# A minibinder against a bacterial pre-crRNA processing endonuclease

The target, a bacterial pre-crRNA processing endonuclease or one domain of it: MNERIHLRTWGDLACFTRPEMKVERVSYPVMTPSAARGLLESILYKPQFRWRVHRIAVRKPIRFLSIRRNEVKETISETQFKAAANGEPVEVIIADDTTNKNKGRTQRNTLALREVEYVIEASLELTSLANRPRRKPPCEDEPDGDDNPPKYFGMFRRRAESGQCFARPCFGCREFPADFELADETAMRVEPNPNVDTDLGLMLYDVFDLDMMHELGRVQASPQRTFFPARLEKGLVTIPAWTEIKHQLGGAA

The starting binder, a four-helix design of 93 residues: HDPLGLTEEEMKLLMKFVYDFFEAGGTVASEVLSKIVIQFLSKLYSSGNRTISFDDLDAFLDNKVDDEKKDDILDTFEHLLYQFEDILKERNQ

Predicted complex (target, then binder):
């Protein structure tokens, strides 16, 4: 059974940083599957499985916000004011002027997304570490029996329903917190669709960790970026299967 | 639980491996995990102890993290040790 979970997530700001931009942080127009995996891992991370993102629903209009010192002071949102008043770190956005050029070593200009909402559809895939003998006793909240997808989906749903997470979920950058709630497949219907169907270009798929390198027959760590051609169609971004992407990790052993 | 005894050089390799593992993950969750595990390993290394024990890590985590985070940390560290042992086997080939 190829069970899937659906997680609705939203926030005031997001930056799904393009890896090729070195001076400024520039967001992709939508959540990347890499960022979606990271968000799911903030709720449940176990080495015995990996999240596989299938689709991302984009439920709010794509709106960019340039975060610069001078402009942010005049346009800073009420949410940013409340965060600052509560002692949370908030970068003051400054208008595009000579001040940023003269002080470019202290802060980066950020082209962020504003008022975002997504639904992540994902399944999970066991790794080579599933069902290996344990060196430690089982976790208290871990159900008895084999390491299998139903076990981990149950753990994930319990945490998501109670609002529990290992670390505060974020939209790319850790200063952009994400709220979440468990959803179902009906949340993938984006009606009315707030965005025009469009070609999103080449998008980051993921940055792979040592477990994936071990599964591919390599033991030495070598993080690698992978990419896919992305389209926004009827409010959805369809993510390729891992089997279509893994050839990009074909560097010489 | 079977403790794992390491040479001084293997201990340094483990700390680098753990650091590299979490850097590859690239998330807030992986950053939190790396800081905690590296602090544990660094404390162990500075005390001259080269024996890795899950009981010692469990005790280290007491009153530092809640129970669910402790379980996630212990599971993740077990994963790292399996992969690290595979690396050591290949270096001996």
């Amino acid at each position: 059974m190829n069970e899937r979970i659906h997680l609705r997530t939203w926030g005031d700001l997001a930056c799904f940083t393009r890896p090729e931009m070195k001076v400024e942080r520039v967001s992709y127009p939508v959540m990347t599957p890499s960022a979606a995996r990271g968000l799911l891992e903030s709720i449940l991370y176990k080495p015995q499985f990996r999240w596989r993102v299938h689709r991302i629903a984009v439920r709010k209009p794509i709106r960019f916000l340039s975060i610069r010192r001078n402009e942010v002071k005049e346009t800073i949102s009420e949410t940013q004011f409340k965060a600052a008043a509560n002692g949370e770190p908030v970068e003051v956005i400054i208008a595009d002027d000579t001040t940023n050029k003269n002080k470019g070593r202290t802060q980066r200009n950020t082209l962020a997304l504003r008022e975002v909402e997504y639904v992540i559809e994902a399944s999970l895939e066991l790794t080579s570490l599933a069902n290996r003998p344990r060196r430690k006793p089982p976790c208290e909240d871990e159900p008895d029996g084999d390491d299998n997808p139903p076990k981990y989906f149950g753990m994930f749903r319990r945490r998501a329903e109670s609002g529990q997470c290992f670390a505060r979920p974020c939209f790319g950058c850790r200063e952009f917190p994400a709220d979440f709630e468990l959803a179902d497949e009906t949340a993938m219907r984006v009606e009315p669709n707030p965005n025009v169907d469009t070609d999103l270009g080449l998008m980051l798929y993921d940055v792979f960790d040592l477990d994936m390198m071990h599964e591919l027959g390599r033991v030495q760590a070598s993080p690698q970026r992978t990419f896919f051609p992305a389209r926004l169609e009827k409010g959805l971004v369809t993510i390729p299967a891992w089997t279509e992407i893994k050839h990009q990790l074909g560097g010489a052993a | 639980h079977d403790p794992l005894g390491l040479t001084e050089e293997e201990m340094k390799l483990l700390m680098k491996f753990v650091y590299d593992f979490f850097e590859a993950g690239g998330t807030v969750a992986s950053e939190v995990l790396s800081k905690i595990v590296i602090q544990f390993l660094s404390k162990l290394y500075s005390s001259g102890n080269r024996t890795i024990s899950f009981d010692d890590l469990d005790a280290f985590l007491d009153n530092k993290v809640d129970d669910e985070k402790k379980d996630d940390i212990l599971d993740t560290f077990e994963h790292l040790l399996y992969q690290f042992e595979d690396i050591l086997k290949e270096r001996n080939q």

The site combined exposed aromatic residues, the target's Y45 and F166, with a basic loop running from R132 to K136. The binder's second helix lay against the aromatics, while its fourth presented acidic side chains to the loop. All structures and outcomes here were predicted by computer, not measured in a laboratory. Each trial was built on the best design so far, the incumbent, and compared with it.

Trial 1. D2N+E10D+F40Y+I73V was expected to weaken binding. Of these binder residues, only I73 had made a steady contact, against the target's F166. The shorter valine may have covered that ring less well, but the variant could not be placed reliably, leaving the cause uncertain.

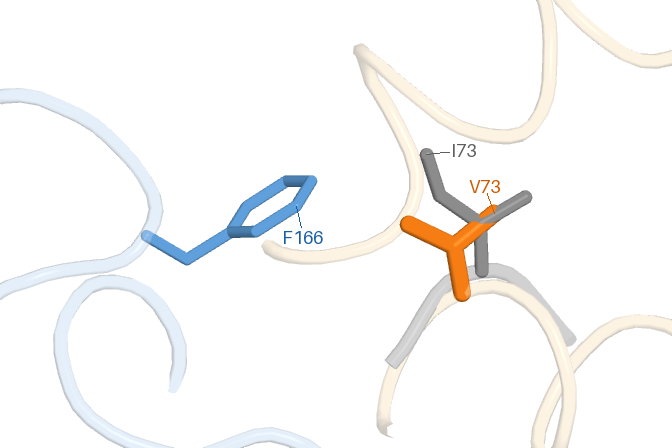
I73V beside target F166 in superimposed designs, with the old side chain gray, the new one orange and target residues blue. These views use one predicted model apiece and draw its polar contacts as dashes; a bond that most other predictions lack is treated as absent in the text.

Trial 2. With G25Q+K64E+H79V, the modelled complex seemed far more tightly bound, and the variant became the incumbent. Binder V79 kept the histidine's contacts with the target's P47 and L129 and added Q48; a compact nonpolar group plausibly suited this largely nonpolar patch. Binder A29 also settled against the target's E41 and Y45. Q25 only grazed the target and E64 stayed clear, but no substitution was tested alone.

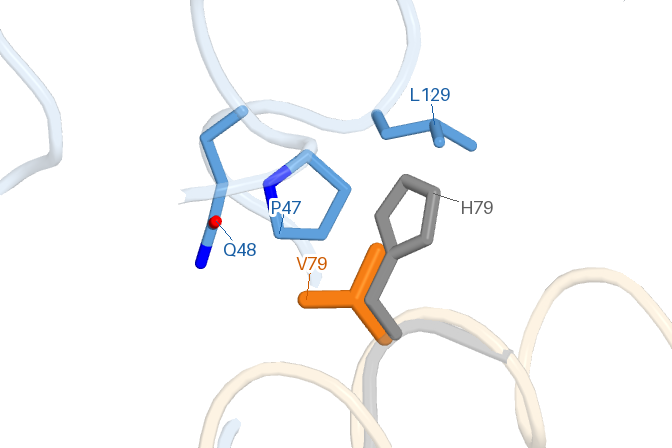
H79V beside target P47, Q48 and L129 in superimposed designs.

Trial 3. The binder with Y19F+Q25I+I73L was predicted to fall far short of the incumbent. F19 still met the target's I76 and F81, L73 still met F166, and I25 reached M213. Elsewhere, binder E78 lost its salt bridge to the target's R134, and binder Y82 left R132. These changes did not clearly explain so large a decline.

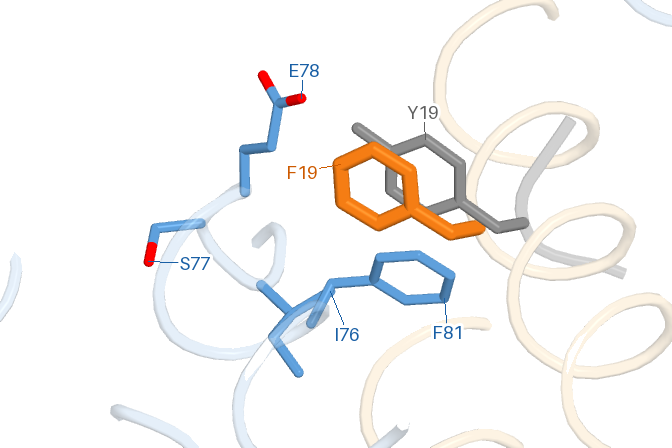
Y19F beside target I76, S77, E78 and F81.

Trial 4. For Y19W+V37F, the computed outcome was positive for binding, and both substitutions were carried forward. The tryptophan retained the target's I76 and F81 and extended over its S77 and E78, while binder I38 joined in against F81. The broader ring offered the likeliest explanation, although F37, which made no lasting contact, could have acted through the fold.

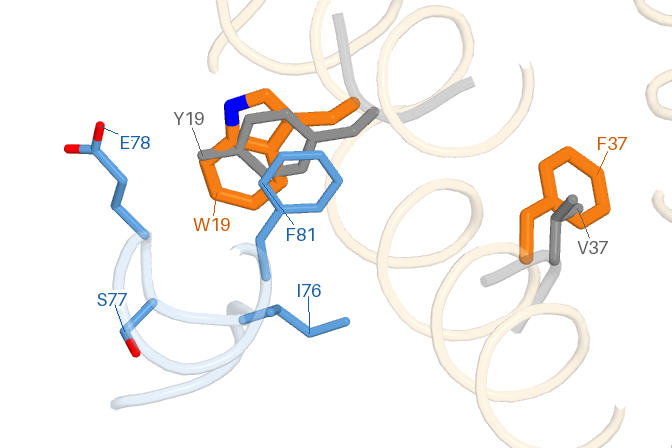
Y19W+V37F, with target I76, S77, E78 and F81.

Trial 5. Applied to this binder, D71E+E78L+V79T was predicted to be about neutral, and the incumbent stood. T79, shaped like valine, stayed against the target's P47 and L129 and hydrogen-bonded to Q48. L78 gave up hydrogen bonds to the backbone of the target's R135 and K136, and E71 withdrew from both C139 and the like-charged E140. Gains and losses may have cancelled.

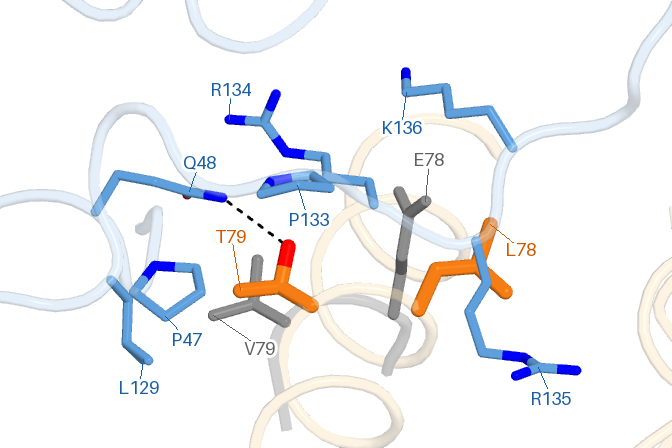
V79T and E78L beside target P47, Q48, L129 and P133 to K136.

Trial 6. The expectation for F17W+F22R+E31W+Y82P was weaker binding. Binder Y82 had lain along the target's R132, P133 and R135; proline lost that hold and, lacking an amide hydrogen, may have strained the helix. W31 forfeited a salt bridge to the target's R174, and R22 left the target's Y45 to hydrogen-bond with T75 and the I76 backbone. W17 stayed out of the interface.

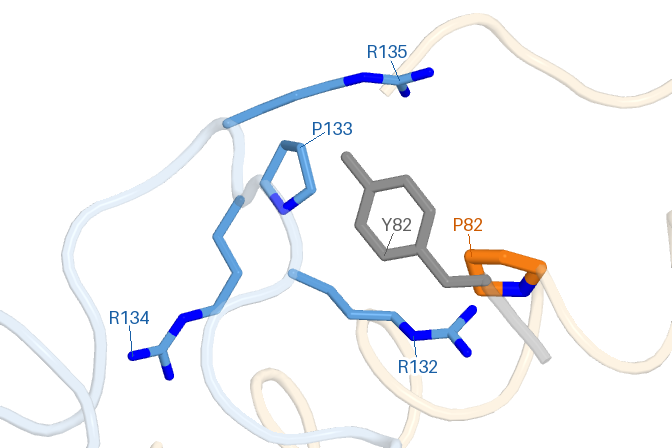
Y82P beside target R132, P133, R134 and R135.

Trial 7. With A29G+K69Y+D75R+I87V, the predicted complex seemed far more loosely bound. Binder D75 had paired with the target's K46 and R134, whereas arginine put positive charge beside R134, despite finding a partner in D147. G29 removed the methyl group that had rested on the target's E41, Y45 and F166. Either could have been costly. Y69 kept the target's F166 and added C165, and V87 made no steady contact.

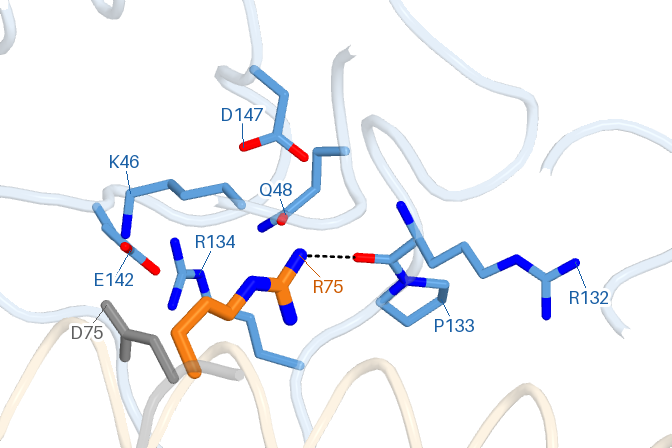
D75R among target K46, R134, E142 and D147.

Trial 8. The binder carrying Q25Y+F54M+K69M underperformed the incumbent in the prediction. Y25 spread from the target's F208 onto Y45, R50 and M213, M69 remained on F166, and M54 lost the phenylalanine's contact with R135. Wider contact at position 25 thus did not ensure a better design, perhaps because the bulky ring disturbed the fit nearby.

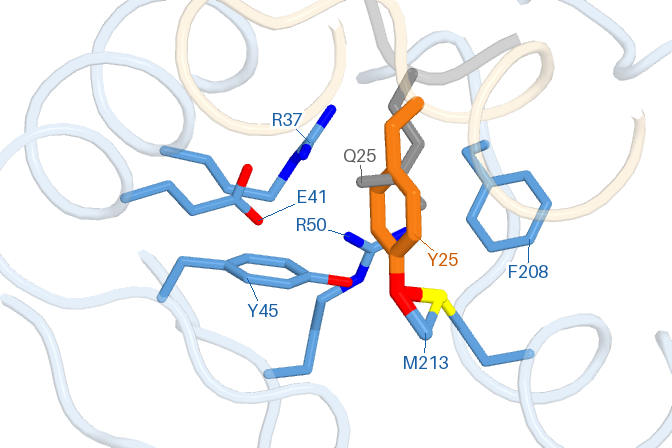
Q25Y beside target Y45, R50, F208 and M213.

Trial 9. The computed effect of A24P+K35H+Y45F+Q83Y was favorable, and this variant became the incumbent. Binder Y83 lay against the target's L129 and R132 and hydrogen-bonded to the H214 backbone. Binder F45 added the target's A85 to N86 and G87, and P24 stayed on F208, possibly stiffening its own loop. H35 kept the target's I76 but released V92 and I93. Better ring packing was a plausible reason, though the credit could not be divided.

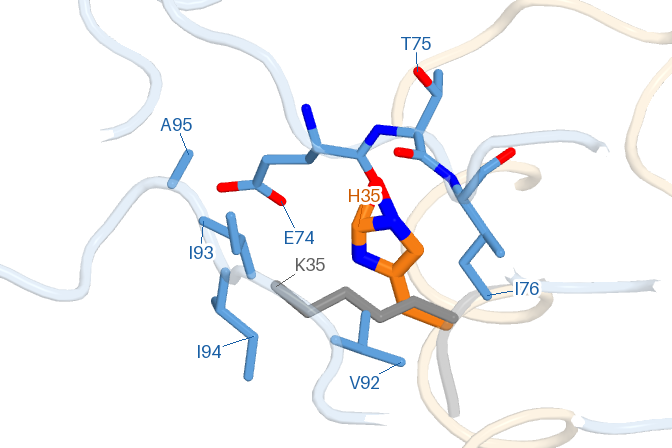
K35H beside target I76, V92 and I93.

Trial 10. M15I+Q39S+D75E was predicted to be roughly neutral for binding and was not kept. E75 preserved the salt bridge to the target's K46, losing R134 but hydrogen-bonding to Q48, which suggested that either acid could serve. I15 added the target's F81 to A84 and A85, and S39 still touched V92.

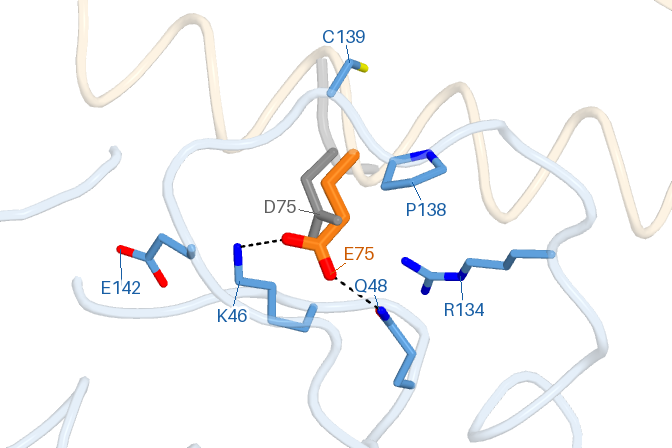
D75E beside target K46, Q48 and R134.

Trial 11. E31D+K69R was expected to leave binding essentially unchanged, so the incumbent remained. The shorter D31 still touched the target's T75 and paired with R174. R69 rested on the target's F166, as lysine had, and added a hydrogen bond to its backbone. Both substitutions conserved charge and partners, consistent with the level result.

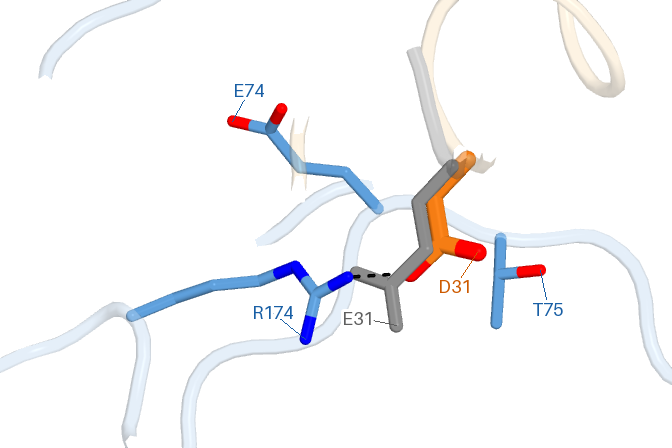
E31D beside target E74, T75 and R174.

Trial 12. With K12Y+A29N+H35L, the modelled complex seemed much more loosely bound. Y12 reached the target's A85 and L35 stayed on I76, but N29 kept only E41, losing Y45 and F166. The binder shifted, and its F21 left the target's P47 and L129. A larger, polar side chain may not have fitted where alanine had sat.

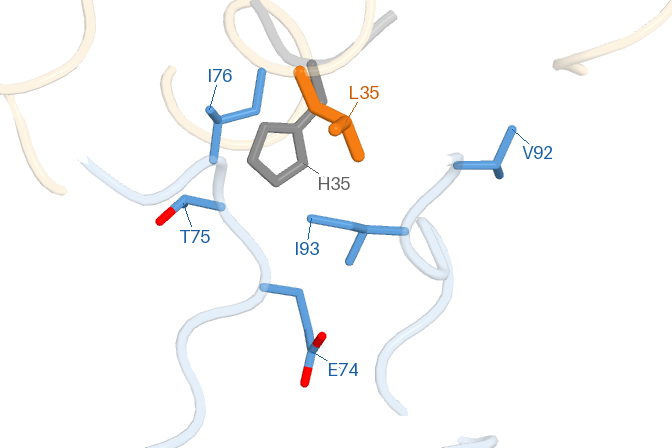
H35L beside target I76, V92 and I93.

Trial 13. The binder with K16R+D86E was predicted to roughly match the incumbent, which stayed in place. R16 lay against the target's F81, which lysine had only brushed, and E86 maintained the salt bridge to the target's R132. Side-chain length seemed to matter little at these positions.

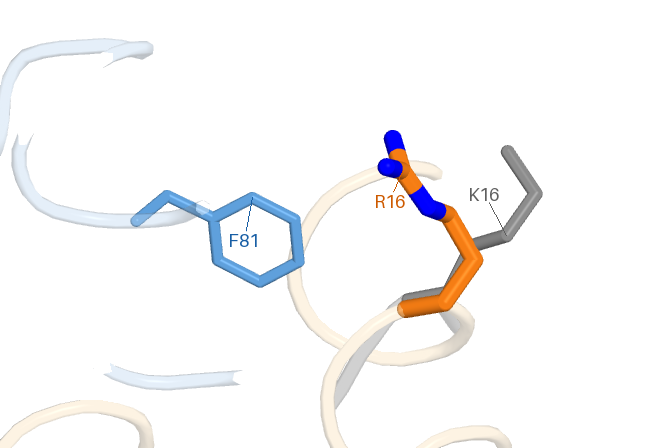
K16R beside target F81.

Trial 14. For D2N+D20R+D71T+R91H, the computed outcome was strongly negative for binding. R20 only skimmed the target's acidic D209 and D211, T71 lost C139, and N2 and H91 lost faint contacts. The binder moved, pulling its M15 off the target's A84 and A85. Removing so much negative charge near a basic site may have contributed, but the local contacts explained little.

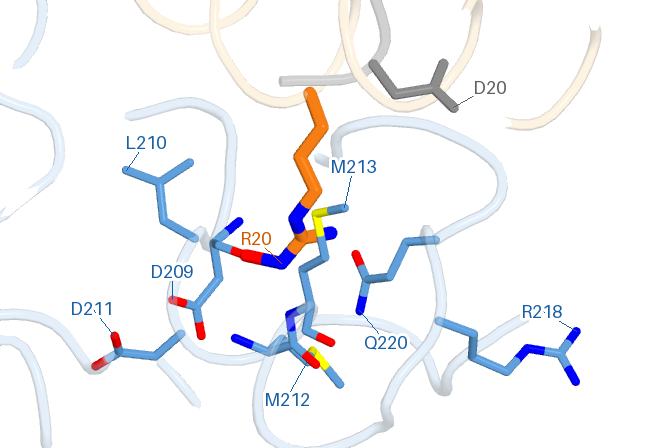
D20R near target D209, D211 and R218.

Trial 15. Applied to the incumbent, H1Q+L13M+K69V+D86Y was predicted to be about neutral and was set aside. V69 still lay on the target's F166, suggesting that no charge was needed there. Y86 exchanged the salt bridge with the target's R132 for contact with L216. Q1 stayed beside the target's R135 without the backbone hydrogen bond, and M13 made no steady contact.

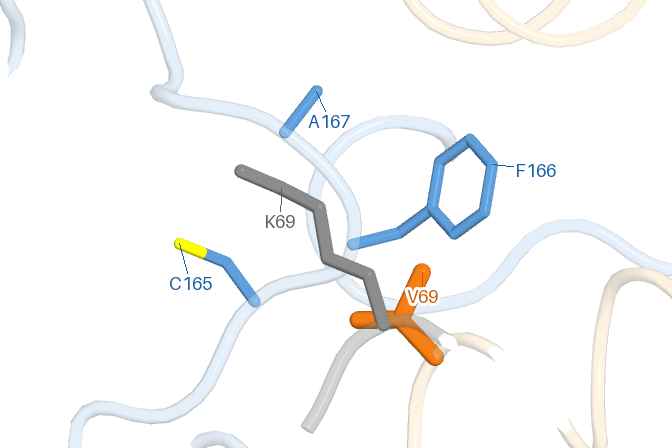
K69V beside target C165, F166 and A167.

Trial 16. F21W+E78P+D86R was expected to weaken binding greatly. W21 kept the target's L129 but traded P47 and H214 for V219, and the binder changed position. P78 lost the hydrogen bond to the target's R135 backbone, and R86 no longer paired with R132. Since earlier variants had tolerated losing those polar contacts, the oversized ring, a helix distorted by proline or the reversed charge seemed likelier causes.

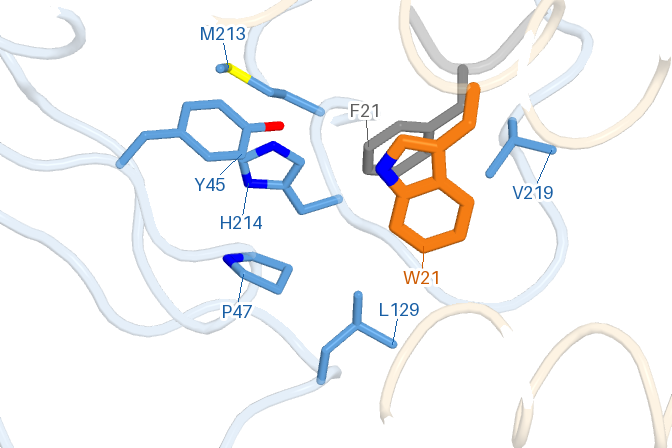
F21W beside target P47, L129, H214 and V219.

Trial 17. With F17M+P24I+A29E+D72L, the complex was predicted to be far more loosely bound, and no reliable placement emerged. Binder F17 and P24 had rested on the target's L216 and F208. L72 could not form the aspartate's salt bridge to the target's R159, and E29 would have brought bulk and like charge beside the target's E41. These explanations rested on the old contacts alone.

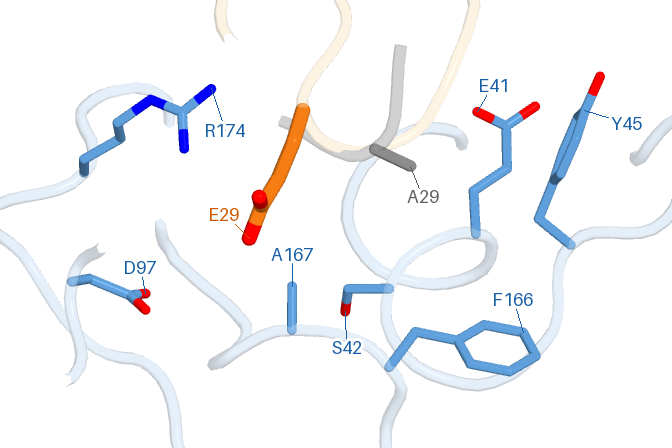
A29E beside target E41, Y45 and F166.

The best design came from trial 9 and carried A24P+G25Q+K35H+V37F+Y45F+K64E+H79V+Q83Y+Y19W. It was predicted to bind far better than the start, with a confidently modelled interface: HDPLGLTEEEMKLLMKFVWDFFEPQGTVASEVLSHIFIQFLSKLFSSGNRTISFDDLDAFLDNEVDDEKKDDILDTFEVLLYYFEDILKERNQ

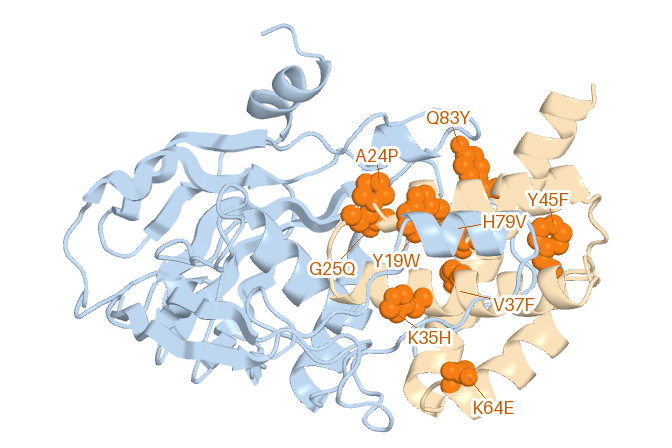
The whole final complex, target pale blue and binder pale orange, with side chains that differ from the start as orange spheres.

The predictions favored a binder that covered the target's exposed nonpolar patches with closely fitting side chains. Binder A29, V32, L33 and I73 lay around the target's F166, with A29 and L33 also on Y45, and every variant replacing A29 fared far worse. The target's P47 and L129 suited phenylalanine at binder position 21 and compact valine, or perhaps threonine, at 79. Broad rings suited binder position 19, over the target's I76 and F81, position 45, over A85 to G87, and positions 82 and 83, beside the basic loop.

The predictions also favored acids at binder positions 31, 72 and 75, facing the target's R174, R159 and K46 respectively, with aspartate and glutamate both tolerated at 31 and 75. Positions 69 and 86 were more permissive. The changes to avoid were prolines within the fourth helix, arginine at 75 or 86, and extra bulk at 21, 25 or 29, although each was tested only alongside other substitutions.